User: I have an antibody Fv and its target, a phage gp6-like head-tail connector protein from Lachnospiraceae.

Target: MKVSEINTDYLSTYLKLDDPEEETIQELEVMKMAAVELVKSYTGLTETEIEEHEDITIAALVLIGDMYDNRNMYLDYKNTKLNKTVMLILDMYSVNLL

Starting design: VH: QVQLQQSGPGLVKPSQTLSLTCAISGDSISNTKSAWNWIRQSPSRGLEWLGRIYYQSSWENDYALSVKSRITINPDTSKNQFSLQLNSVTPEDTAVYYCARERPSQGGAFNIWGQGTLVTVSS VL: DIQMTQSPSSLSASVGDRVTITCRASQTVYFWLAWYQQKPGKAPKLLIYAAKLLKSGVPSRFSGSGSGTDFTLTISSLQPEDFATYYCQQTYSPYTFGQGTKVEIK

Computed backbone of the complex, before any changes:
């Protein structure tokens, strides 16, 4: 599965949401956008390059799950800490020098 | 329906403290999905973000660098309100002051605004 | 601080016109950008958040686009109620606003 194939219908199923409200759907869309930006920033990859690696899709889904689990707390999505599993996957594809 | 109602004096003398209050209805100041902001607007500087307060296990503040040494934002959970105090004001602080609600579901944008309070700093 | 520059500073348009307003950031704000409408004596009103997402209840003639440093607000067919001042705001770092674009009736 590619990162671009993650939509709010897929996320609703992934997160086990039953008939989510409009605000929740909008929140999921922002979470997906934030997860993609974090992946790009961490790896240095373009969206085209991200699409080449289905493991990166798994990392993005873990990020979105973490954001969703913490949705009742104010989160600064741009400074979300990456868990160890996400970093291990992303490090395999990163082009950043550090 | 969420509404923000502002109160406070519209005239402040130079070197004194500007003090405003924002009352929240339809939401809780302790709602962990919200942050509570102060913004001001003047003809010379336009819209300017001043700071915010929010609750995440404890009360957290973020202040704009330009006012950080002079600003305080406090919650009043019993009245469901938050305040702005700006010390040592000058005529440069003359503006319309707004409170606003910020939501992560809105990308950190301000989806609800108070009515605005013109504060004039003049001797 | 990230400087936000809007252009034009004002424009004149007729009902039914397509209106385009641009906003440029001094460094990347990714997609963390909002658009507001303000009428005289009123608080700003949120139109667009996350660069392209329409706030609920905002007419579909409003759209946002762009990422990184360059953003556009478009009104596809200007209506009488759309004569106002429009502001962009970045929400990536300590928040900053553009200086506004006044849309006036021709």
């Amino acid at each position: 599965m590619k990162v671009s194939e993650i939509n709010t219908d897929y996320l609703s199923t992934y997160l086990k949401l039953d008939d989510p409200e409009e605000e929740t759907i909008q929140e999921l869309e922002v979470m997906k956008m934030a997860a993609v930006e974090l992946v790009k920033s961490y790896t240095g990859l373009t969206e085209t390059e991200i699409e080449e690696h289905e493991d990166i899709t798994i990392a993005a889904l873990v990020l979105i799950g973490d954001m969703y689990d913490n949705r009742n707390m104010y989160l600064d999505y741009k400074n979300t800490k990456l868990n160890k599993t996400v970093m291990l996957i992303l490090d395999m594809y990163s082009v950043n020098l550090l | 329906q969420v509404q923000l109602q502002q109160s406070g004096p519209g005239l402040v003398k130079p070197s004194q403290t500007l003090s405003l209050t924002c009352a929240i209805s339809g939401d809780s100041i302790s709602n962990t999905k919200s942050a509570w902001n102060w913004i001001r607007q003047s003809p010379s500087r336009g819209l300017e973000w001043l700071g915010r307060i929010y609750y995440q296990s404890s009360w957290e503040n973020d202040y704009a660098l330009s006012v950080k040494s002079r600003i305080t934002i406090n919650p009043d959970t019993s009245k469901n309100q938050f305040s702005l105090q700006l010390n040592s004001v000058t005529p440069e602080d003359t503006a319309v002051y707004y409170c606003a609600r910020e939501r992560p579901s809105q990308g950190g944008a301000f989806n609800i605004w108070g009515q605005g309070t013109l504060v004039t700093v003049s001797s | 601080d990230i400087q936000m520059t809007q252009s034009p500073s004002s424009l004149s348009a007729s009902v039914g016109d397509r209106v385009t307003i641009t906003c440029r950031a001094s460094q990347t704000v990714y997609f963390w950008l909002a658009w507001y409408q303000q009428k005289p004596g009123k608080a700003p009103k949120l139109l667009i958040y996350a660069a392209k997402l329409l706030k609920s209840g905002v007419p579909s003639r409003f759209s946002g686009s762009g990422s990184g440093t360059d953003f556009t607000l478009t009104i596809s067919s200007l209506q009488p109620e759309d004569f106002a001042t429009y502001y962009c705001q970045q929400t990536y770092s300590p928040y900053t606003f553009g200086q506004g674009t006044k849309v006036e009736i021709k």

How does the design sit?

Advisor: All the structures, and every verdict on whether binding rises, falls or holds, are computed rather than measured. H: and L: mark the binder's heavy and light chains, target residues have no prefix, and numbering is sequential along each chain.

The light chain covers a helical stretch from E29 to E37, using L:F31, L:W32 and L:L53 among others, while CDR-L3 meets K78 in a target loop. The heavy chain surrounds Y74 in that loop and reaches E23 through H:R103 and H:S105. Each trial mutates the template, meaning the best design so far.

User: Tell me whether H:G107T affects how the binder binds the target.

Advisor: It seems to: predicted binding weakens, so the template stays. In CDR-H3, threonine rests against V30, which glycine only grazes. But L:W32 loses V30 and A34, and H:K33 leaves R71. The added bulk may crowd the tryptophan off the helix.

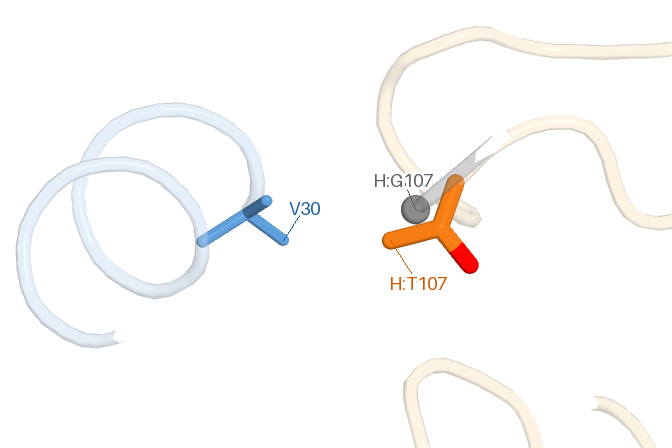
H:G107T beside V30, with the old side chain gray, the new one orange and target residues blue. Here and below, any dashes link polar atoms that lie close in one sampled model; the text counts only contacts that most of the models share.

User: Does H:Q56L improve binding to the target?

Advisor: Yes, it is predicted to, and this variant becomes the template. The CDR-H2 glutamine lies against M73 and hydrogen-bonds to the Y74 backbone; leucine just brushes N72, M73 and L75. Meanwhile H:A35 and H:P104 gain L75, although H:P104 gives up Y74 and L:W32 gives up Y77. Releasing the hydrogen bond may let the target loop settle with L75 against nonpolar partners.

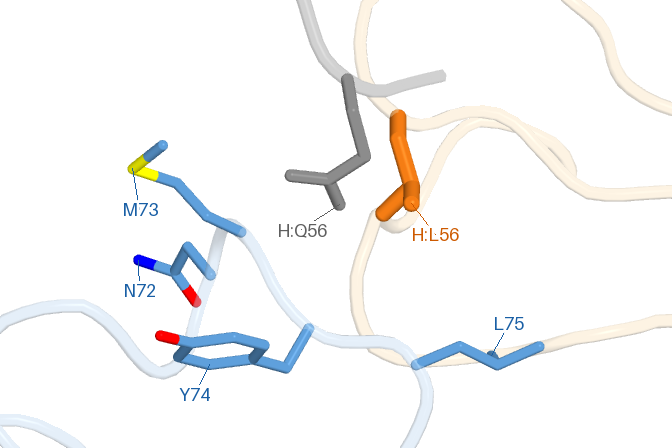
H:Q56L with target residues N72, M73, Y74 and L75.

User: Would the H:G108Q variant be preferred over the template?

Advisor: No, the template is expected to bind better. This CDR-H3 glycine has no lasting target contact, and glutamine only skims Y74 and L75. H:L56 gains N72 and L75, and H:P104 gains Y74, but H:A35 loses L75, and both L:W32 and L:T91 lose K78. There may be too little room for a side chain here.

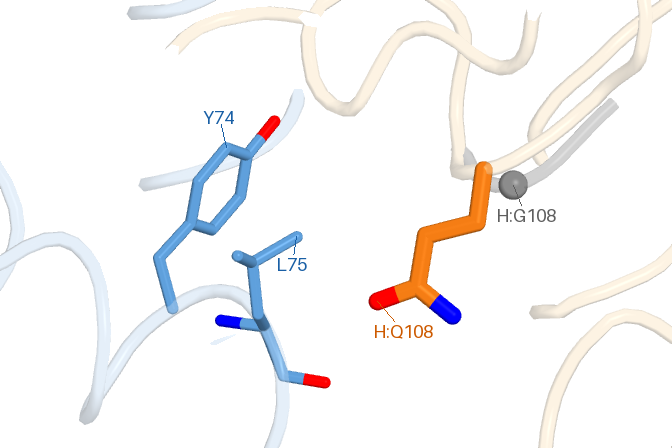
H:G108Q near Y74 and L75.

User: Is L:Y92I something I'd regret ordering, binding-wise?

Advisor: Probably; predicted binding gets worse. The CDR-L3 tyrosine lies along K78 and bonds to it through its backbone, whereas isoleucine hardly reaches it. The binder repositions: L:W32 trades K78 for Y77, and H:A35 and H:Y54 lose L75. A flat ring likely supports lysine's long hydrocarbon stem better than a short, branched group.

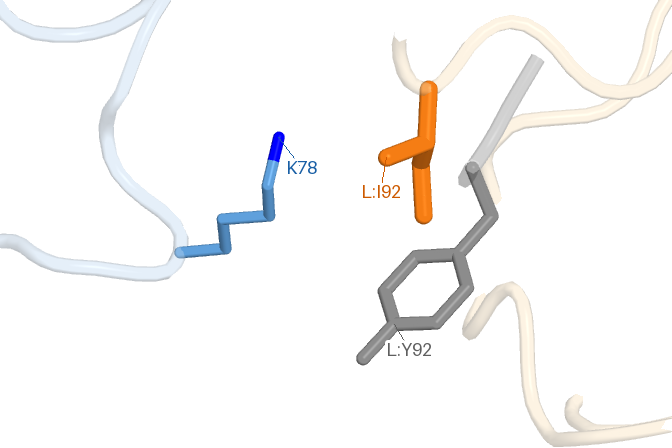
L:Y92I beside K78.

User: Does H:S34T make this a better binder?

Advisor: No, a worse one in the predictions. The CDR-H1 serine lightly touches L75, while threonine makes no consistent contact and the binder sits differently. H:R103 and H:S105 take up bonds to E27, but H:K33 loses its salt bridge there, H:S105 its bond to E23, and H:A35 its contact with L75. Even an extra methyl may disturb this part of the loop.

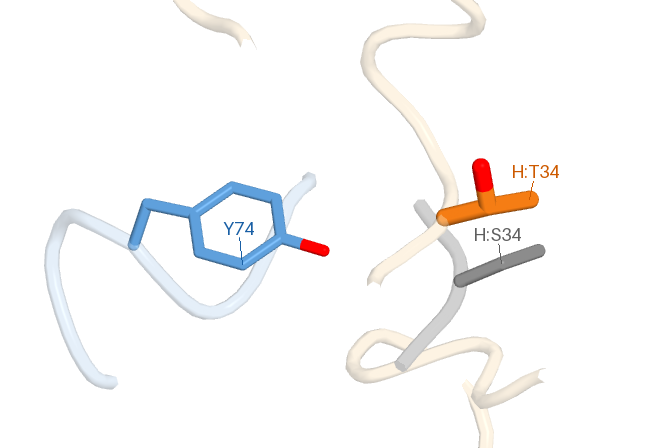
H:S34T shown with Y74.

User: Is the effect of H:P104S on affinity positive, negative, or null?

Advisor: Negative, as modelled. The CDR-H3 proline sits against L75. Serine contacts Y74 instead, adding a hydrogen bond from its backbone, and H:A35 also loses L75. The new bond apparently cannot make up for the nonpolar ring.

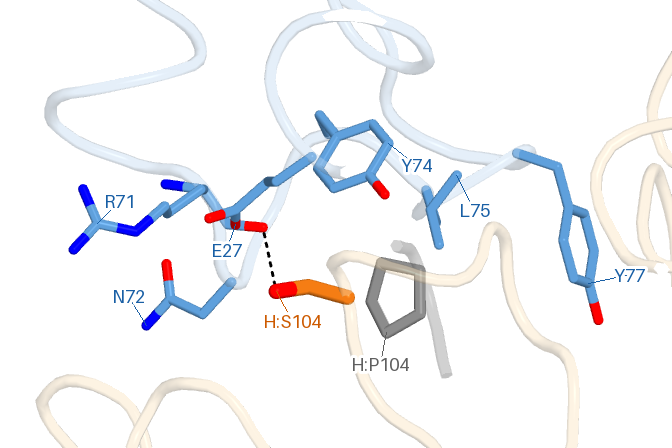
H:P104S with nearby target residues, including Y74 and L75.

User: Tell me whether H:S34R affects binding.

Advisor: It seems to: computed binding weakens. Where serine only brushes L75, arginine forms a salt bridge with E23 and a backbone hydrogen bond to Y74. However, H:A35 and H:P104 both lose L75, and H:S105 loses its bond to E23. As with threonine, a larger residue seems to cost its neighbours more than it adds.

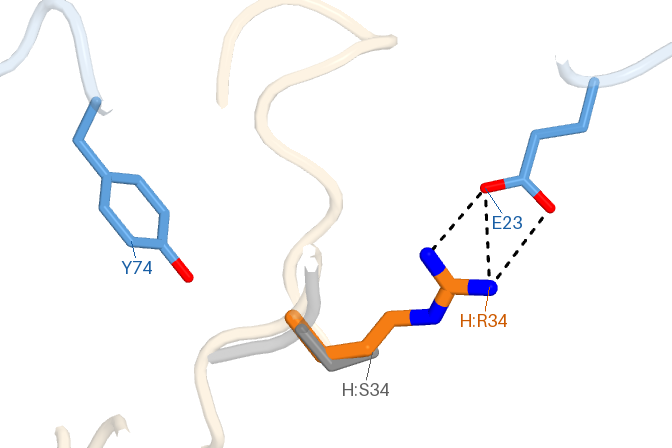
H:S34R with E23 and Y74, the old binder overlaid on the new pose.

User: Does H:P104K improve binding?

Advisor: No, it makes predicted binding much worse. Lysine abandons proline's contact with L75 to lie against R71 and Y74, hydrogen-bonding with both. H:A35 loses L75 too, and L:L53 loses E29. This repeats serine's exchange of L75 for Y74, and a positive charge near R71 may add to the cost.

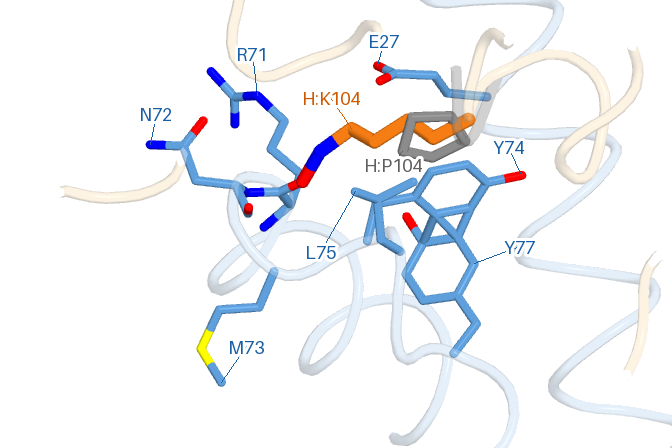
H:P104K among target residues including R71, Y74 and L75.

User: Would H:L56F be preferred over the template?

Advisor: No, the predictions favor the template. Phenylalanine presses against N72 and M73, which leucine only grazes, but H:A35 loses L75 while H:P104 regains Y74. Like the original glutamine, it may hold the target loop in an arrangement less suited to enclosing L75.

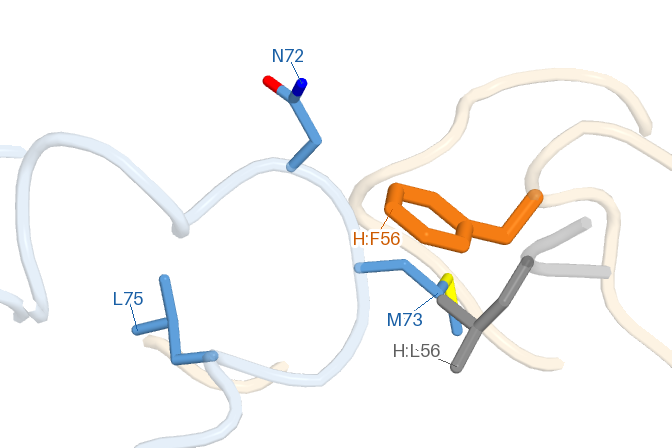
H:L56F beside N72, M73 and L75.

User: Would I regret ordering L:L53K?

Advisor: Probably; binding is expected to drop. The CDR-L2 leucine covers E29 and M33, and lysine exchanges that for a salt bridge with E29. Farther off, H:P104 swaps L75 for Y74, and L:Y92 loses its backbone bond to K78. An exposed ion pair competes with water, so it may be worth less than covering methionine.

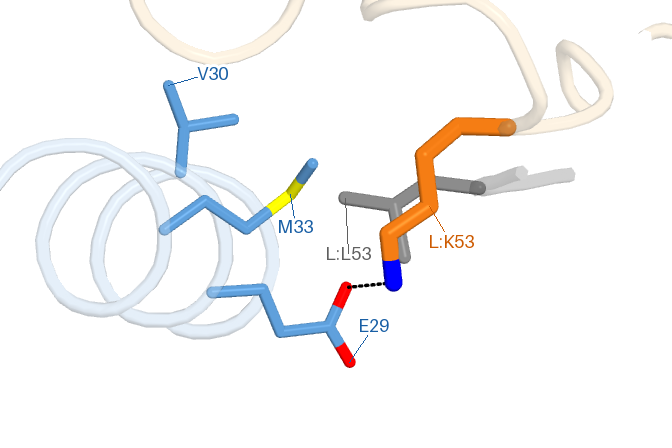
L:L53K with E29, V30 and M33.

User: Does L:F31L make this a better binder?

Advisor: No, it is predicted to be a worse one. Leucine at this CDR-L1 position meets the same M33, A34 and E37 as phenylalanine. L:Y30 gains S41, while L:Y92 loses its backbone bond to K78. The contacts don't clearly explain the drop, though the broader ring may cover the helix better.

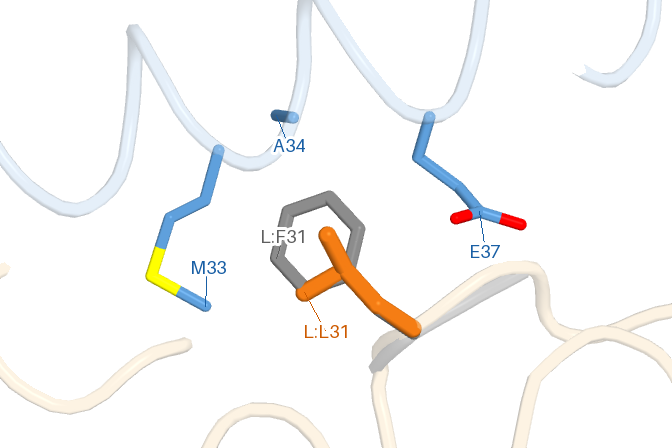
L:F31L with M33, A34 and E37, the old binder superimposed on the new pose.

User: Is the effect of L:W32Y positive, negative, or null?

Advisor: The computed effect is negative. The CDR-L1 tryptophan spans V30 on the helix and K78 in the loop. Tyrosine keeps K78 and adds a hydrogen bond to its backbone, but loses V30. The larger double ring seems better suited to bridging the two.

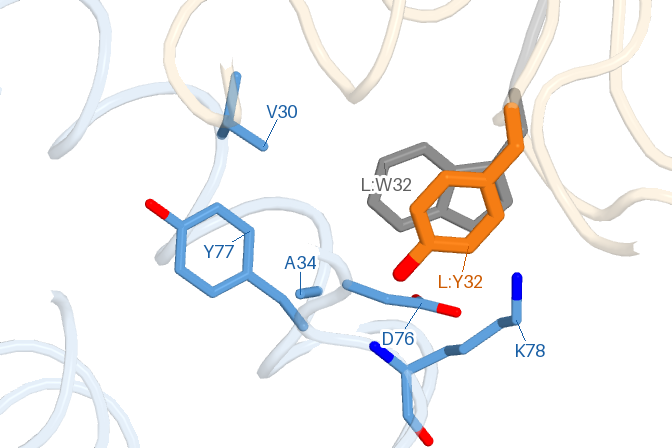
L:W32Y among target residues including V30 and K78.

User: Tell me whether L:T91P affects binding.

Advisor: It seems to: modelled binding weakens. Proline keeps this CDR-L3 position's backbone hydrogen bond to K78 and also nestles against that residue. Yet H:A35 loses L75 and H:S105 loses E23. Proline's constrained backbone may alter how the neighbouring heavy-chain loops sit.

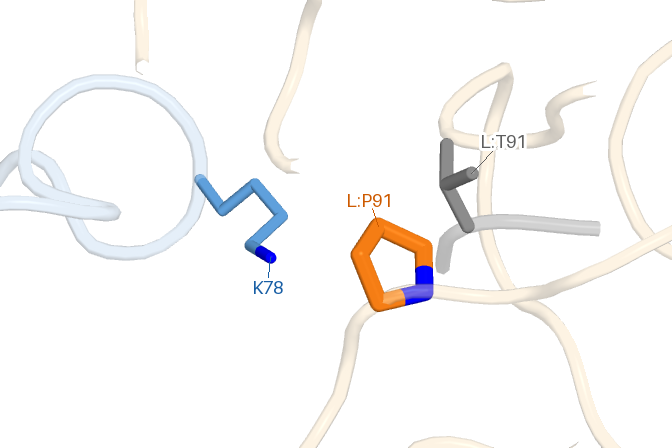
L:T91P beside K78.

User: Does L:T91V improve binding?

Advisor: Yes, according to the predictions, and it joins H:Q56L in the template. Valine preserves threonine's shape and the backbone bond to K78, replacing a hydroxyl with a methyl. Elsewhere, L:S56 gains a hydrogen bond to Q26. The local contacts don't explain the gain; a nonpolar group that doesn't constrain the backbone may simply fit better within the binder.

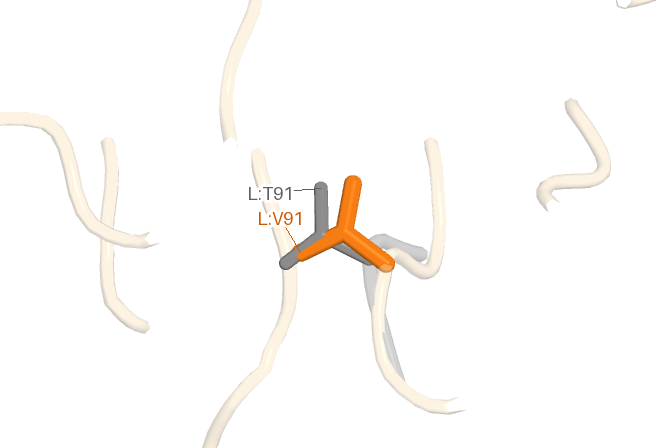
L:T91V, with no target residue near enough to be drawn.

User: With that template, would H:G108Q be preferred?

Advisor: No, the template is predicted to bind far better. Glutamine again only skims Y74 and L75 from a position where glycine has no regular contact. This time H:K33 loses its salt bridge with E27 and its bonds to the R71 and Y74 backbones. The losses differ between templates, but both suggest crowding.

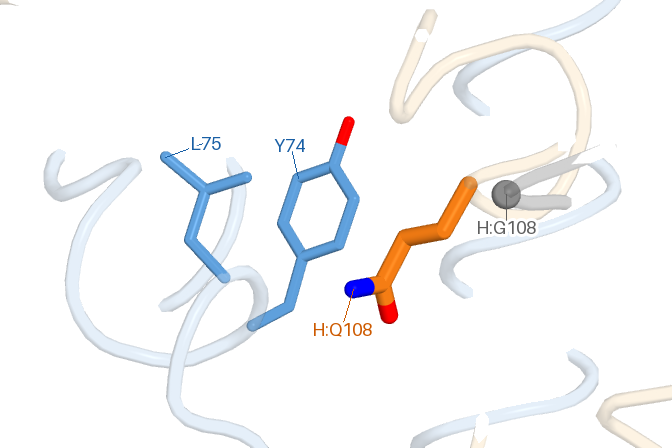
H:G108Q on the updated template, near Y74 and L75.

User: Is H:S34T on this template something I'd regret ordering?

Advisor: Probably; predicted binding falls here too. Threonine gives up serine's light touch on L75, H:P104 loses L75 as well, and H:K33 loses its bond to the Y74 backbone. Each replacement tried for this serine disturbs contacts with L75, suggesting that its small size matters.

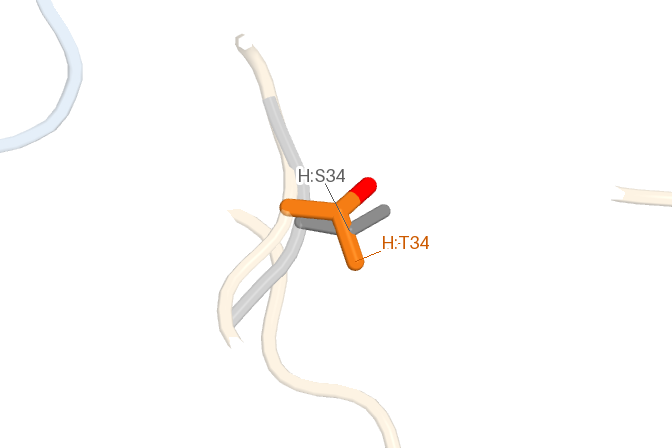
H:S34T on the updated template, with no target residue close enough to show.

User: Does H:P104G make this a better binder?

Advisor: No, a much worse one by prediction. Proline lies against E27 and L75, whereas glycine scarcely reaches V30 and Y74. H:K33 loses its hydrogen bonds to R71, Y74 and Y77, and its positive charge ends up near that of R71. Serine, lysine and glycine all forfeit L75, so proline probably supplies both a nonpolar surface and a stiff loop.

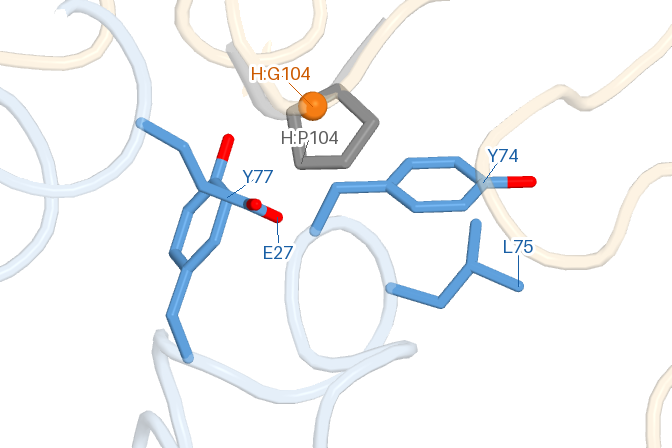
H:P104G with E27, Y74, L75 and Y77.

User: Which design comes out best overall?

Advisor: The one carrying H:Q56L and L:T91V. It is predicted to bind far better than the start, with a confidently modelled interface.

Final design: VH: QVQLQQSGPGLVKPSQTLSLTCAISGDSISNTKSAWNWIRQSPSRGLEWLGRIYYLSSWENDYALSVKSRITINPDTSKNQFSLQLNSVTPEDTAVYYCARERPSQGGAFNIWGQGTLVTVSS VL: DIQMTQSPSSLSASVGDRVTITCRASQTVYFWLAWYQQKPGKAPKLLIYAAKLLKSGVPSRFSGSGSGTDFTLTISSLQPEDFATYYCQQVYSPYTFGQGTKVEIK

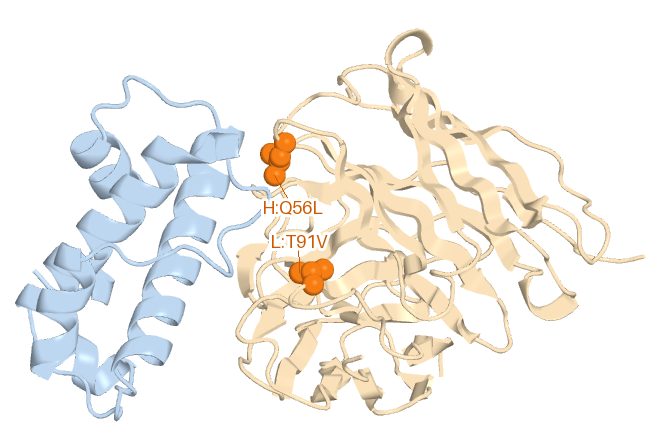
The whole final complex, with the target pale blue, the binder pale orange and the side chains that differ from the start as orange spheres.

User: What does this target want from a binder?

Advisor: The predictions favor a snug, largely nonpolar setting for L75, built from H:A35, H:Y54 and proline at H:104. Nearby, they prefer leucine at H:56, serine at H:34, and glycine at H:107 and H:108.

On the helix, they favor an aromatic ring at L:31 and leucine at L:53 over M33, with tryptophan at L:32 bridging V30 and K78. K78 also pairs with tyrosine at L:92 and with the CDR-L3 backbone, where valine is preferred at L:91.

Polar contacts complete the modelled interface, though these positions go untested. H:K33 links E27 to the target loop, H:R103 and H:S105 hold E23, and H:Q106 and L:S56 bond to Q26.

The predictions argue against enlarging the small heavy-chain residues, shrinking the light-chain aromatics, putting proline at L:91, or buying a salt bridge or hydrogen bond at the expense of contact with L75, M33 or V30.